The target is HypC, a small bacterial protein that helps assemble hydrogenases. The site is a stretch of its C-terminal helix together with the neighbouring strands and loops, and the binder is a 124-residue nanobody.

Target sequence: MCQAIPGEVLAITPNSQPLVGRVDFRGMVREICLDCVPDVAIGEFVIVHAGFAISKMDKEEAKKTLELFDILDSAS

Starting nanobody: QVQLVESGGGLVQAGGSLRLSCAASRRSLSLRTMAWFRQAPGKEREFVAKIDTVLGTTTYGDSVKGRFTISRDKGKNTVYLQMDSLKPEDTAVYYCAALYGSGKTLSPSEFDYWGQGTQVTVSS

The predicted pose of the binder on its target:
């Protein structure tokens, strides 16, 4: 099972329905539904499944995960 | 794990230019913020410039705005600091710094990875 890439919230569209934001995944920016994490702020990390942010992720944990992905890329 | 290596420092006369480079030891797709700081003798590290690796936005310290330009090489793990119109007060050790995630402040304490520094000396 692949480890999920943490997404960092770059921008949130105010008063959108559904609530949406722009989220960065290691340089790829996607529009993500934020309805399940309505209290998320710009600069916070989320775990995404099927276009939906399903939970927030601790920043320290996200940084460790992102470093791991960089290490794995260097090995290939 | 991520190692940052600065280069391009040296001695230059006031009014001159230098270009500093910072190379990361690994492909750094996940690093979101890269920055330059400097430290003159007897002073604390001072923010110089930062670049958002995703959005491309740049931020500069007031003392260098209009004279320094931060940029990133397309497709490489290298960030540059072009320093023009150099003044003696720009004399310092220049440090490259990096962060997984957006930097909310201009404080050195926010940055997780640092280079060893490169000396820039501007003679009058």
């Amino acid at each position: 099972m692949c480890q999920a890439i943490p997404g960092e919230v770059l921008a949130i569209t105010p008063n959108s329905q559904p609530l949406v934001g722009r989220v960065d995944f290691r340089g790829m920016v996607r529009e993500i539904c934020l309805d399940c994490v309505p209290d998320v702020a710009i600069g916070e990390f989320v775990i995404v499944h099927a276009g939906f942010a399903i939970s927030k992720m601790d920043k320290e944990e996200a940084k460790k995960t992102l470093e791991l992905f960089d290490i794995l890329d260097s090995a290939s | 794990q991520v190692q940052l290596v600065e280069s391009g420092g040296g001695l230059v006369q006031a009014g001159g230019s230098l270009r500093l480079s910072c190379a990361a030891s690994r492909r750094s797709l996940s690093l979101r913020t890269m920055a330059w700081f400097r430290q003159a003798p007897g002073k604390e590290r001072e923010f110089v410039a930062k670049i958002d690796t995703v959005l491309g936005t740049t931020t500069y310290g007031d003392s260098v705005k209009g004279r320094f330009t931060i940029s990133r090489d397309k497709g490489k793990n290298t960030v540059y600091l072009q320093m023009d119109s150099l003044k003696p007060e720009d004399t310092a050790v220049y440090y490259c710094a990096a962060l997984y995630g957006s930097g909310k402040t201009l404080s050195p304490s926010e940055f997780d990875y640092w280079g060893q520094g490169t000396q820039v000396t501007v003679s009058s």

Numbering runs sequentially along each chain, with no antibody scheme. Every structure here is computed, and every outcome reflects a predicted interface rather than a measured affinity. Each mutant is compared with the parent, meaning the best design up to that point.

The first mutant is S to V at position 30, in CDR1. This serine hydrogen-bonds to target R26, D70 and the backbone of L66, and its own backbone also bonds to D70. The predicted bond with the target is far weaker than in the parent, and no reliable pose emerges. Valine gives up the hydroxyl and branches right beside the backbone, which may suit this part of the loop poorly.

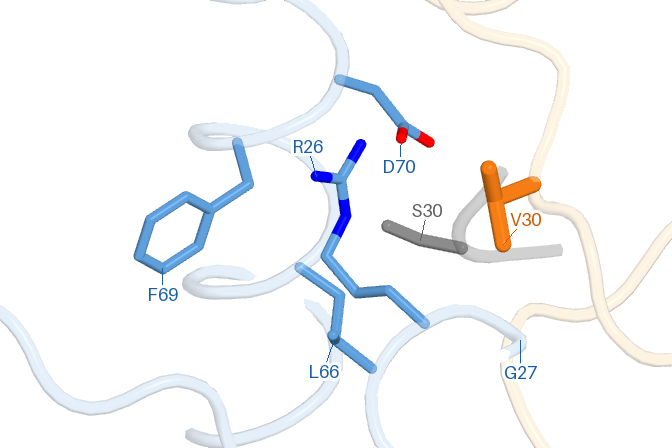
S to V at position 30 near target R26, L66 and D70, with the old side chain gray, the new one orange and target residues blue. Each close-up shows one of several predicted models, with close polar atoms joined by dashes; a bond that most other predictions lack is treated as absent in the text.

The next mutant combines R to N at position 26, L to E at 29, R to K at 32 and Y to D at 113. Binder R26 rests on target S74, L29 grazes the area around target D70 and D73, R32 forms a salt bridge with target E8, and Y113 hydrogen-bonds to target E67. Predicted binding worsens sharply, leaving no trustworthy pose. Two new carboxylates facing an acidic helix are plausible culprits, but the four substitutions can't be separated.

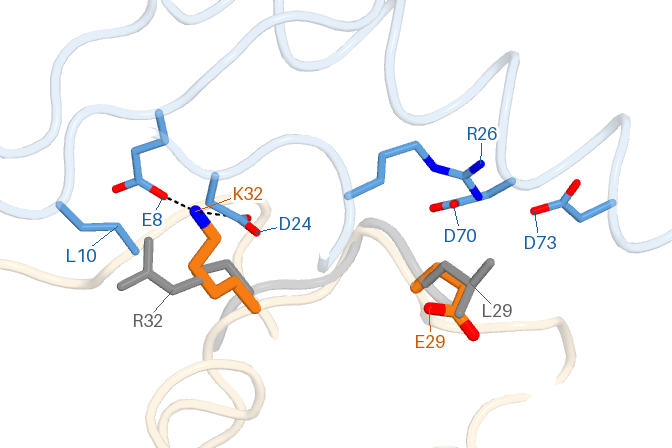
R to K at position 32 and L to E at 29, with target E8, R26, D70 and D73.

Now take R to L at position 26 alone, where the arginine's one partner is target S74. Under this substitution, predicted binding is better. Leucine keeps that contact and adds target I71, while the backbone of binder R27 gains a hydrogen bond to S74. A compact nonpolar side chain probably fits against isoleucine better than a long charged one. This mutant becomes the parent.

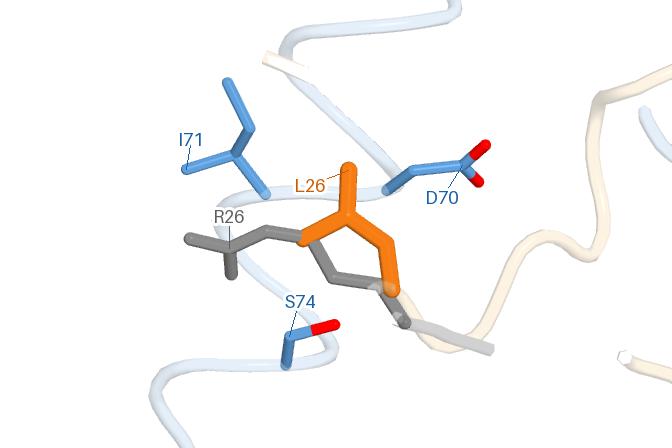
R to L at position 26, with target D70, I71 and S74.

Over in CDR3 comes Y to W at position 100. The tyrosine lies along target K63, L66, E67 and D70 and hydrogen-bonds to D70. The substitution is predicted to make the nanobody a less potent binder. Tryptophan keeps the first three contacts but loses D70, and the pose shifts. CDR1 picks up backbone bonds to D70, while binder L26 leaves target I71 and binder S30 lets go of target R26. The larger ring, which has no hydroxyl, seems to force a poorer fit.

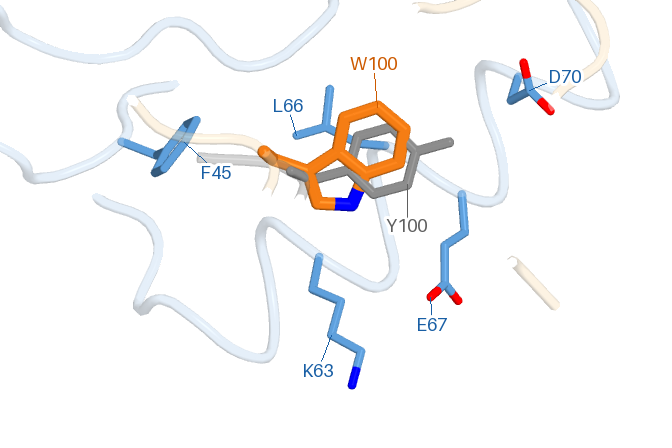
Y to W at position 100, with target F45, K63, L66, E67 and D70.

Another mutant pairs L to M at position 26 with Y to L at 100, replacing the leucine on target I71 and S74 and the tyrosine along the helix. The pair hurts predicted binding. Methionine retains only S74, and the new leucine only K63 and E67. Binder S28 finds a hydrogen bond to target D70, but that apparently doesn't make up for thinner packing at both positions.

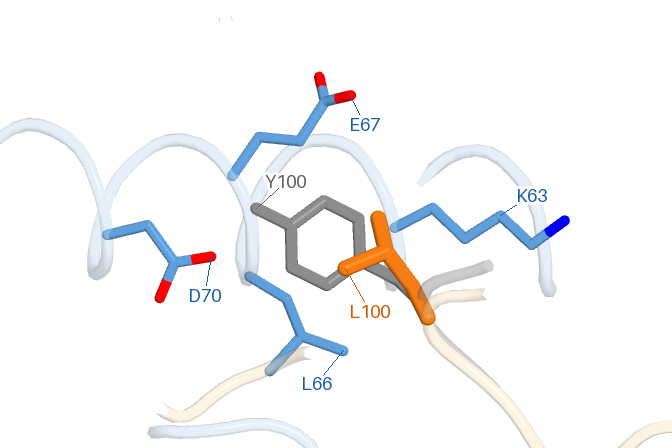
Y to L at position 100, with target K63, L66, E67 and D70.

Next are R to P at position 27 and Y to D at 100. Binder R27 bonds to target S74 through its backbone, and Y100 still spans target K63 to D70. In this mutant the computed bond is much weaker than in the parent, with no dependable pose. Proline removes a backbone NH and restricts the loop, while aspartate would bring negative charge toward target E67 and D70. Either could be responsible.

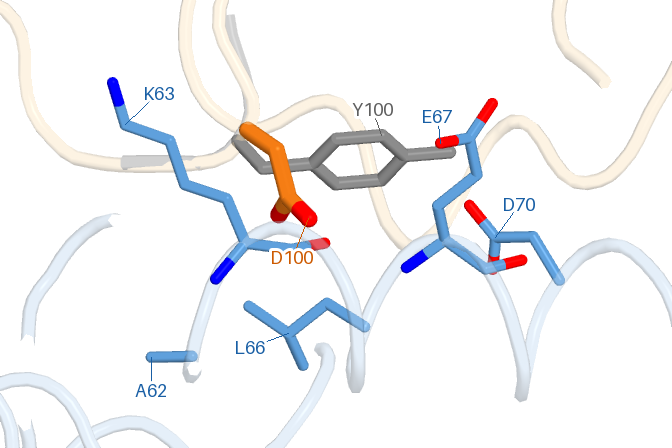
Y to D at position 100, overlaid on the parent's pose, with target K63, L66, E67 and D70.

S to K at position 30 comes with L to R at 31. The serine bonds to target R26 and D70, and the leucine only brushes D70. Predicted binding falls steeply, and the complex can't be placed with confidence. Positive charge might look attractive beside D70, but target R26 is close too, so repulsion or crowding may outweigh any gain.

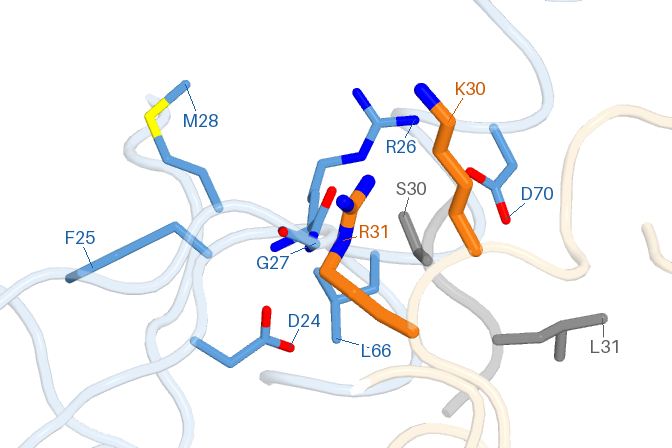
S to K at position 30 and L to R at 31, overlaid on the parent's pose, with target D24, R26, L66 and D70.

Back in CDR3, the substitutions are S to G at position 102 and K to Y at 104. The serine bonds to target E8 through both side chain and backbone, and the lysine sits near target K59. With this pair, predicted binding is better. Glycine keeps the backbone bond, while tyrosine hydrogen-bonds to E8 and packs against target I42 and G43. Trading a like-charge neighbour for a ring that contacts the surface is a likely explanation, though glycine may contribute. Both substitutions go into the new parent.

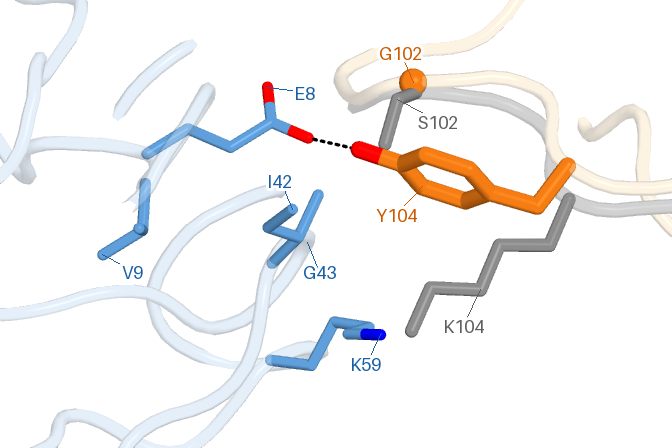
K to Y at position 104 and S to G at 102, with target E8, I42, G43 and K59.

Then come V to S at position 54, in CDR2, and G to F at 101. The valine leans on target D24, and the glycine makes only slight contact with target E8 and F45. Together they are predicted to make the nanobody far less potent at binding. Yet serine hydrogen-bonds to D24, phenylalanine packs against target F45 and K59, and binder L55 reaches target L10. Binder Y113 does lose its bond to target E67, but the contacts don't really explain a drop this large.

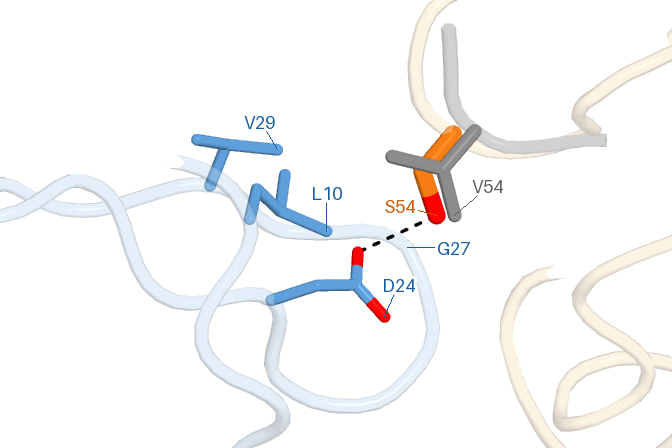
V to S at position 54, with target L10, D24, G27 and V29.

The following mutant has S to N at position 28 and R to F at 32. The serine is just within reach of target D70, and the arginine pairs with target E8. This hurts predicted binding badly, and no convincing pose remains. Phenylalanine can't form a salt bridge, which makes position 32 the more obvious suspect, although neither substitution is tested alone.

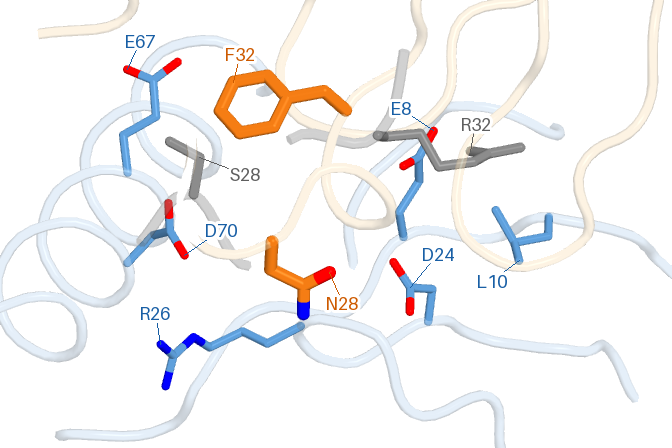
R to F at position 32 and S to N at 28, with target E8, D24, R26 and D70.

Consider L to K at position 29, where the leucine's backbone bonds to target D70. The predicted bond with the target is about as strong as in the parent. Lysine forms a salt bridge with target D73 but also lies against target R26, so attraction and repulsion may roughly cancel. The parent keeps its leucine.

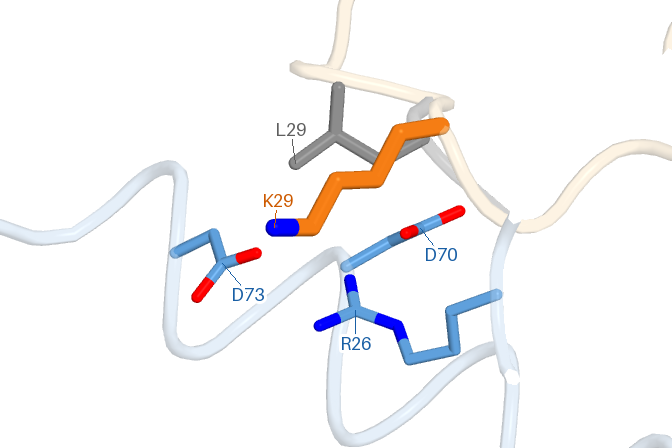
L to K at position 29, with target R26, D70 and D73.

L to M at position 29 is then combined with Y to N at 100. Both old residues bond to target D70, the leucine by its backbone and the tyrosine while lying along the helix. Predicted binding gets much worse, without a reliable pose. Since position 29 tolerates lysine, losing the ring at 100 looks the likelier cause.

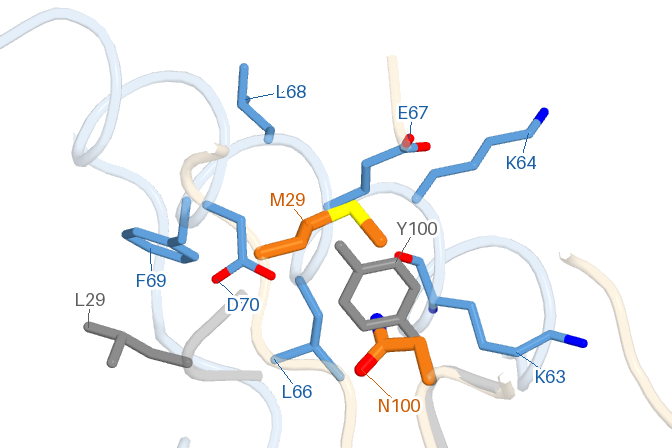
Y to N at position 100 and L to M at 29, overlaid on the parent's pose, with target K63, L66, E67 and D70.

Next is S to Y at position 30 with T to S at 33. The serine contacts target R26, L66 and D70, while the threonine has no consistent partner. Under these substitutions, predicted binding is better. Tyrosine gives up the serine's side-chain bonds, packs against target R26 and keeps the backbone bond to D70. Nearby, binder S28 engages target D73 and S74, and binder R27 reaches the backbone of target S76.

So the serine hydroxyl at 30 is dispensable, and a ring against arginine may be a good replacement. S33 still has no steady contact, but an indirect effect can't be excluded. Both substitutions are carried forward.

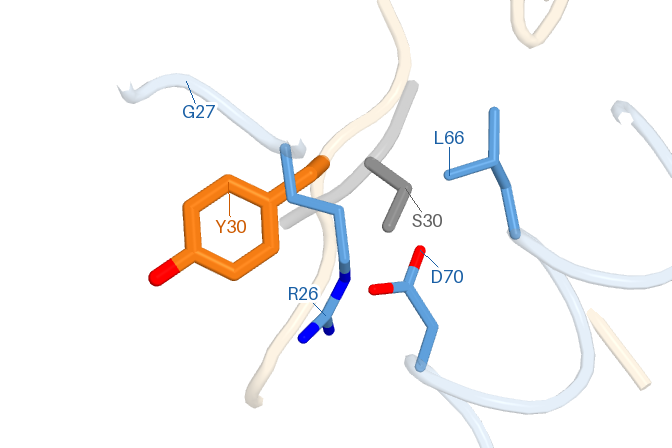
S to Y at position 30, with target R26, G27, L66 and D70.

From that parent come S to R at position 28 and Y back to S at 30. Binder S28 touches target D73 and S74, and Y30 rests on target R26. The mutant is predicted to be about equally potent at binding. Arginine makes a salt bridge with D73 but comes near the like charge of target R26, and serine recovers its bonds to target R26 and D70. Gains and losses may balance, and the parent stays.

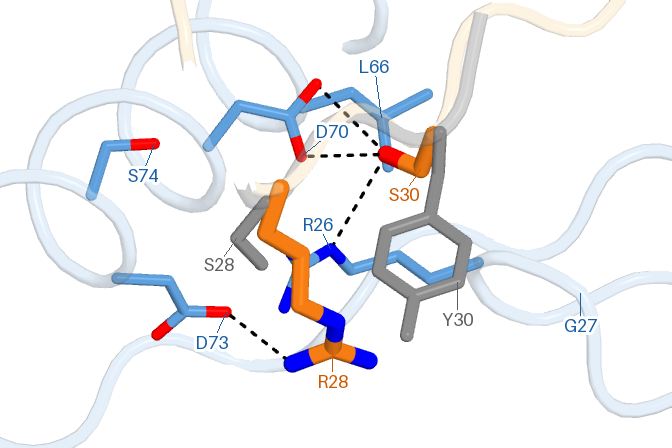
S to R at position 28 and Y to S at 30, with target R26, D70, D73 and S74.

Another pairing is L to D at position 26 with L to I at 99. Binder L26 now packs against target D70, I71 and S74, and L99 against target K63. These substitutions do heavy damage to predicted binding. Isoleucine keeps K63, but aspartate hardly reaches S74, and binder R27 and S28 lose contacts at the end of the helix. A carboxylate is probably a poor match for a spot lined by an isoleucine and another aspartate.

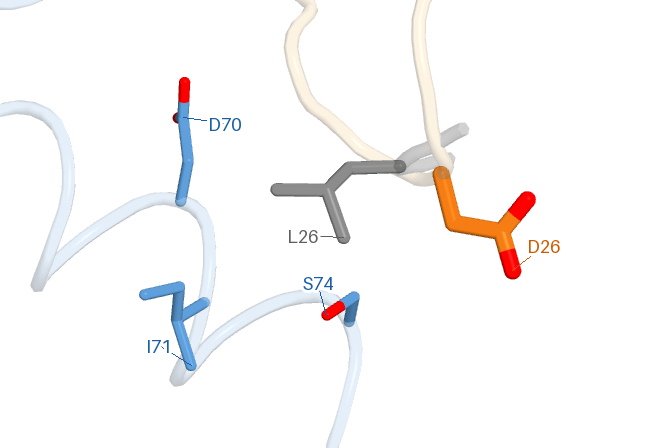
L to D at position 26, with target D70, I71 and S74.

A CDR3 mutant carries L to S at position 99, L to N at 106, S to G at 109 and D to E at 112. Binder L99 touches target K63, and D112 forms a salt bridge with it while sitting near target E60. The other two have no stable contacts. The predicted bond is stronger than in the parent.

Glutamate keeps the salt bridge, adds packing against K63 and no longer sits close to E60, while S99 mostly withdraws from K63. Binder R32 also gains packing on target E8. The longer acid may simply reach the lysine better, but the credit belongs to the group, and all four substitutions enter the parent.

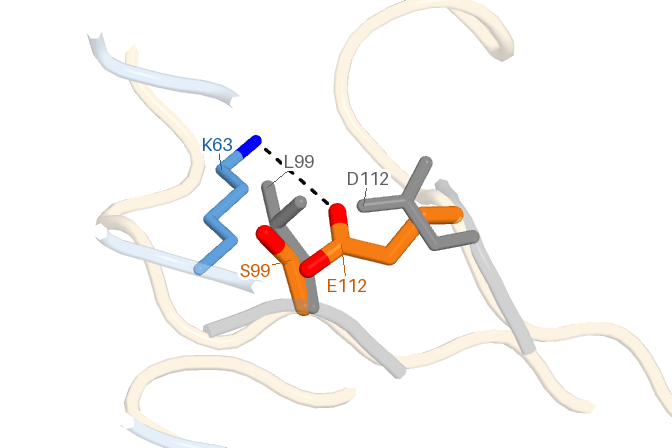
D to E at position 112 and L to S at 99, with target K63.

Next come L to P at position 29 and E to D at 110. The leucine packs against target D70, and the glutamate only skims target K63. Predicted binding holds about level. Both new residues make marginal contact with those same partners. Binder L26 and S28 lose contacts at the helix end, while the backbones of binder V2 and R27 gain bonds to target E67 and S74 respectively. That looks like an even trade, and the parent is unchanged.

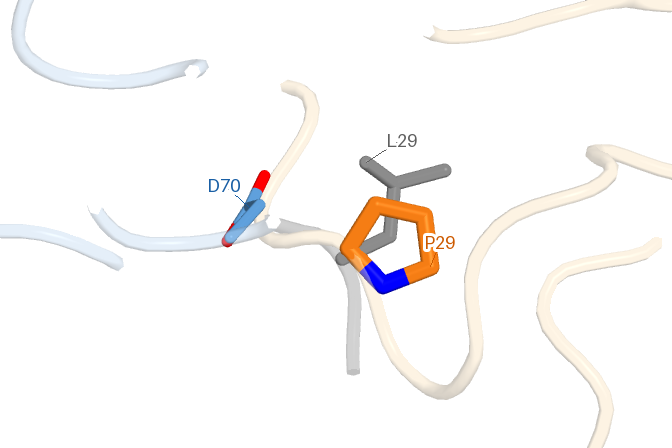
L to P at position 29, with target D70.

Y to N at position 100 is also tested by itself, replacing the ring that covers target K63, L66, E67 and D70. Predicted binding is far worse, and no credible pose is found. This substitution alone is therefore enough to undo the modelled interface, presumably because asparagine can hydrogen-bond but is too short to cover that stretch of helix.

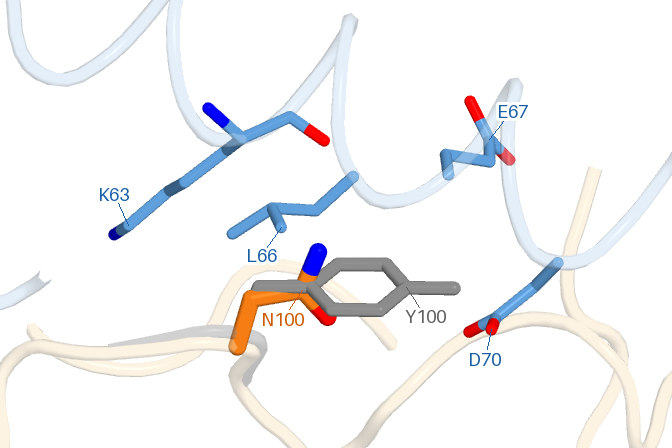
Y to N at position 100, overlaid on the parent's pose, with target K63, L66, E67 and D70.

Y to N at position 100 then appears with Y to W at 113. Both tyrosines touch target E67, and Y113 hydrogen-bonds to it. The mutant is predicted to be a much less potent binder, again with no settled pose. A bigger ring at 113 doesn't compensate for asparagine at 100, and its own effect can't be read from this pair.

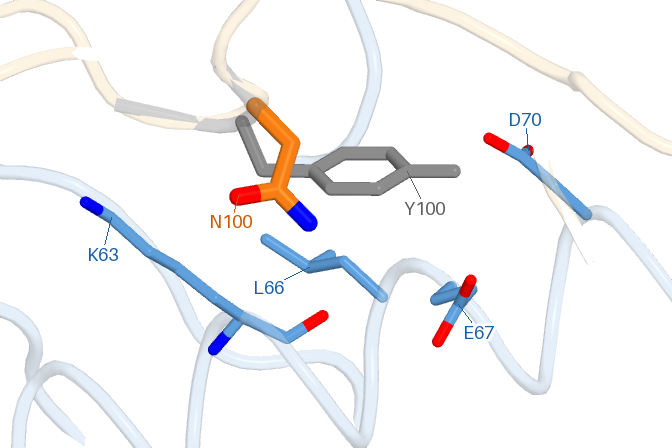
Y to N at position 100 in the double mutant, overlaid on the parent's pose, with target K63, L66, E67 and D70.

The best design overall is the parent produced by the four-substitution CDR3 mutant. Relative to the start, it carries L26, Y30, S33, S99, G102, Y104, N106, G109 and E112. Its predicted binding is far better than the starting nanobody's, and its interface is modelled with confidence.

Final nanobody: QVQLVESGGGLVQAGGSLRLSCAASLRSLYLRSMAWFRQAPGKEREFVAKIDTVLGTTTYGDSVKGRFTISRDKGKNTVYLQMDSLKPEDTAVYYCAASYGGGYTNSPGEFEYWGQGTQVTVSS

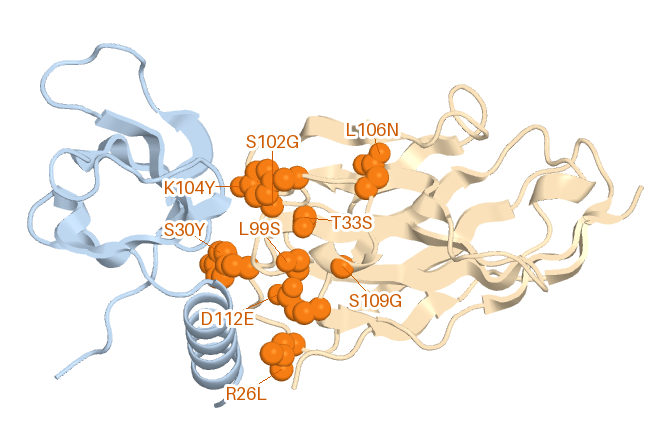
The whole final complex, with the target pale blue, the binder pale orange and side chains that differ from the start as orange spheres.

So what does HypC want? Along the helix, the predictions favor tyrosine at binder position 100, covering target K63, L66 and E67 and bonding to D70. Every mutant that replaces it fares worse. They also favor leucine at 26 against target I71 and S74, and a CDR1 backbone able to bond to target D70 and S74. Position 30 works with serine or tyrosine beside target R26, and position 29 is fairly tolerant.

Around target E8, the favored design has arginine at 32, a backbone bond from 102 and tyrosine at 104, which also covers target I42 and G43. It pairs glutamate at 112 with target K63, and keeps Y113 on target E67 and V54 on target D24. Support for these choices comes from combined substitutions, so it is less certain.

The predictions argue against valine at 30 and, more tentatively, against new acids facing the target's E67 to D73 stretch. Positive charges added at 28 or 29 reach target D73 but also approach target R26, and they bring no predicted gain.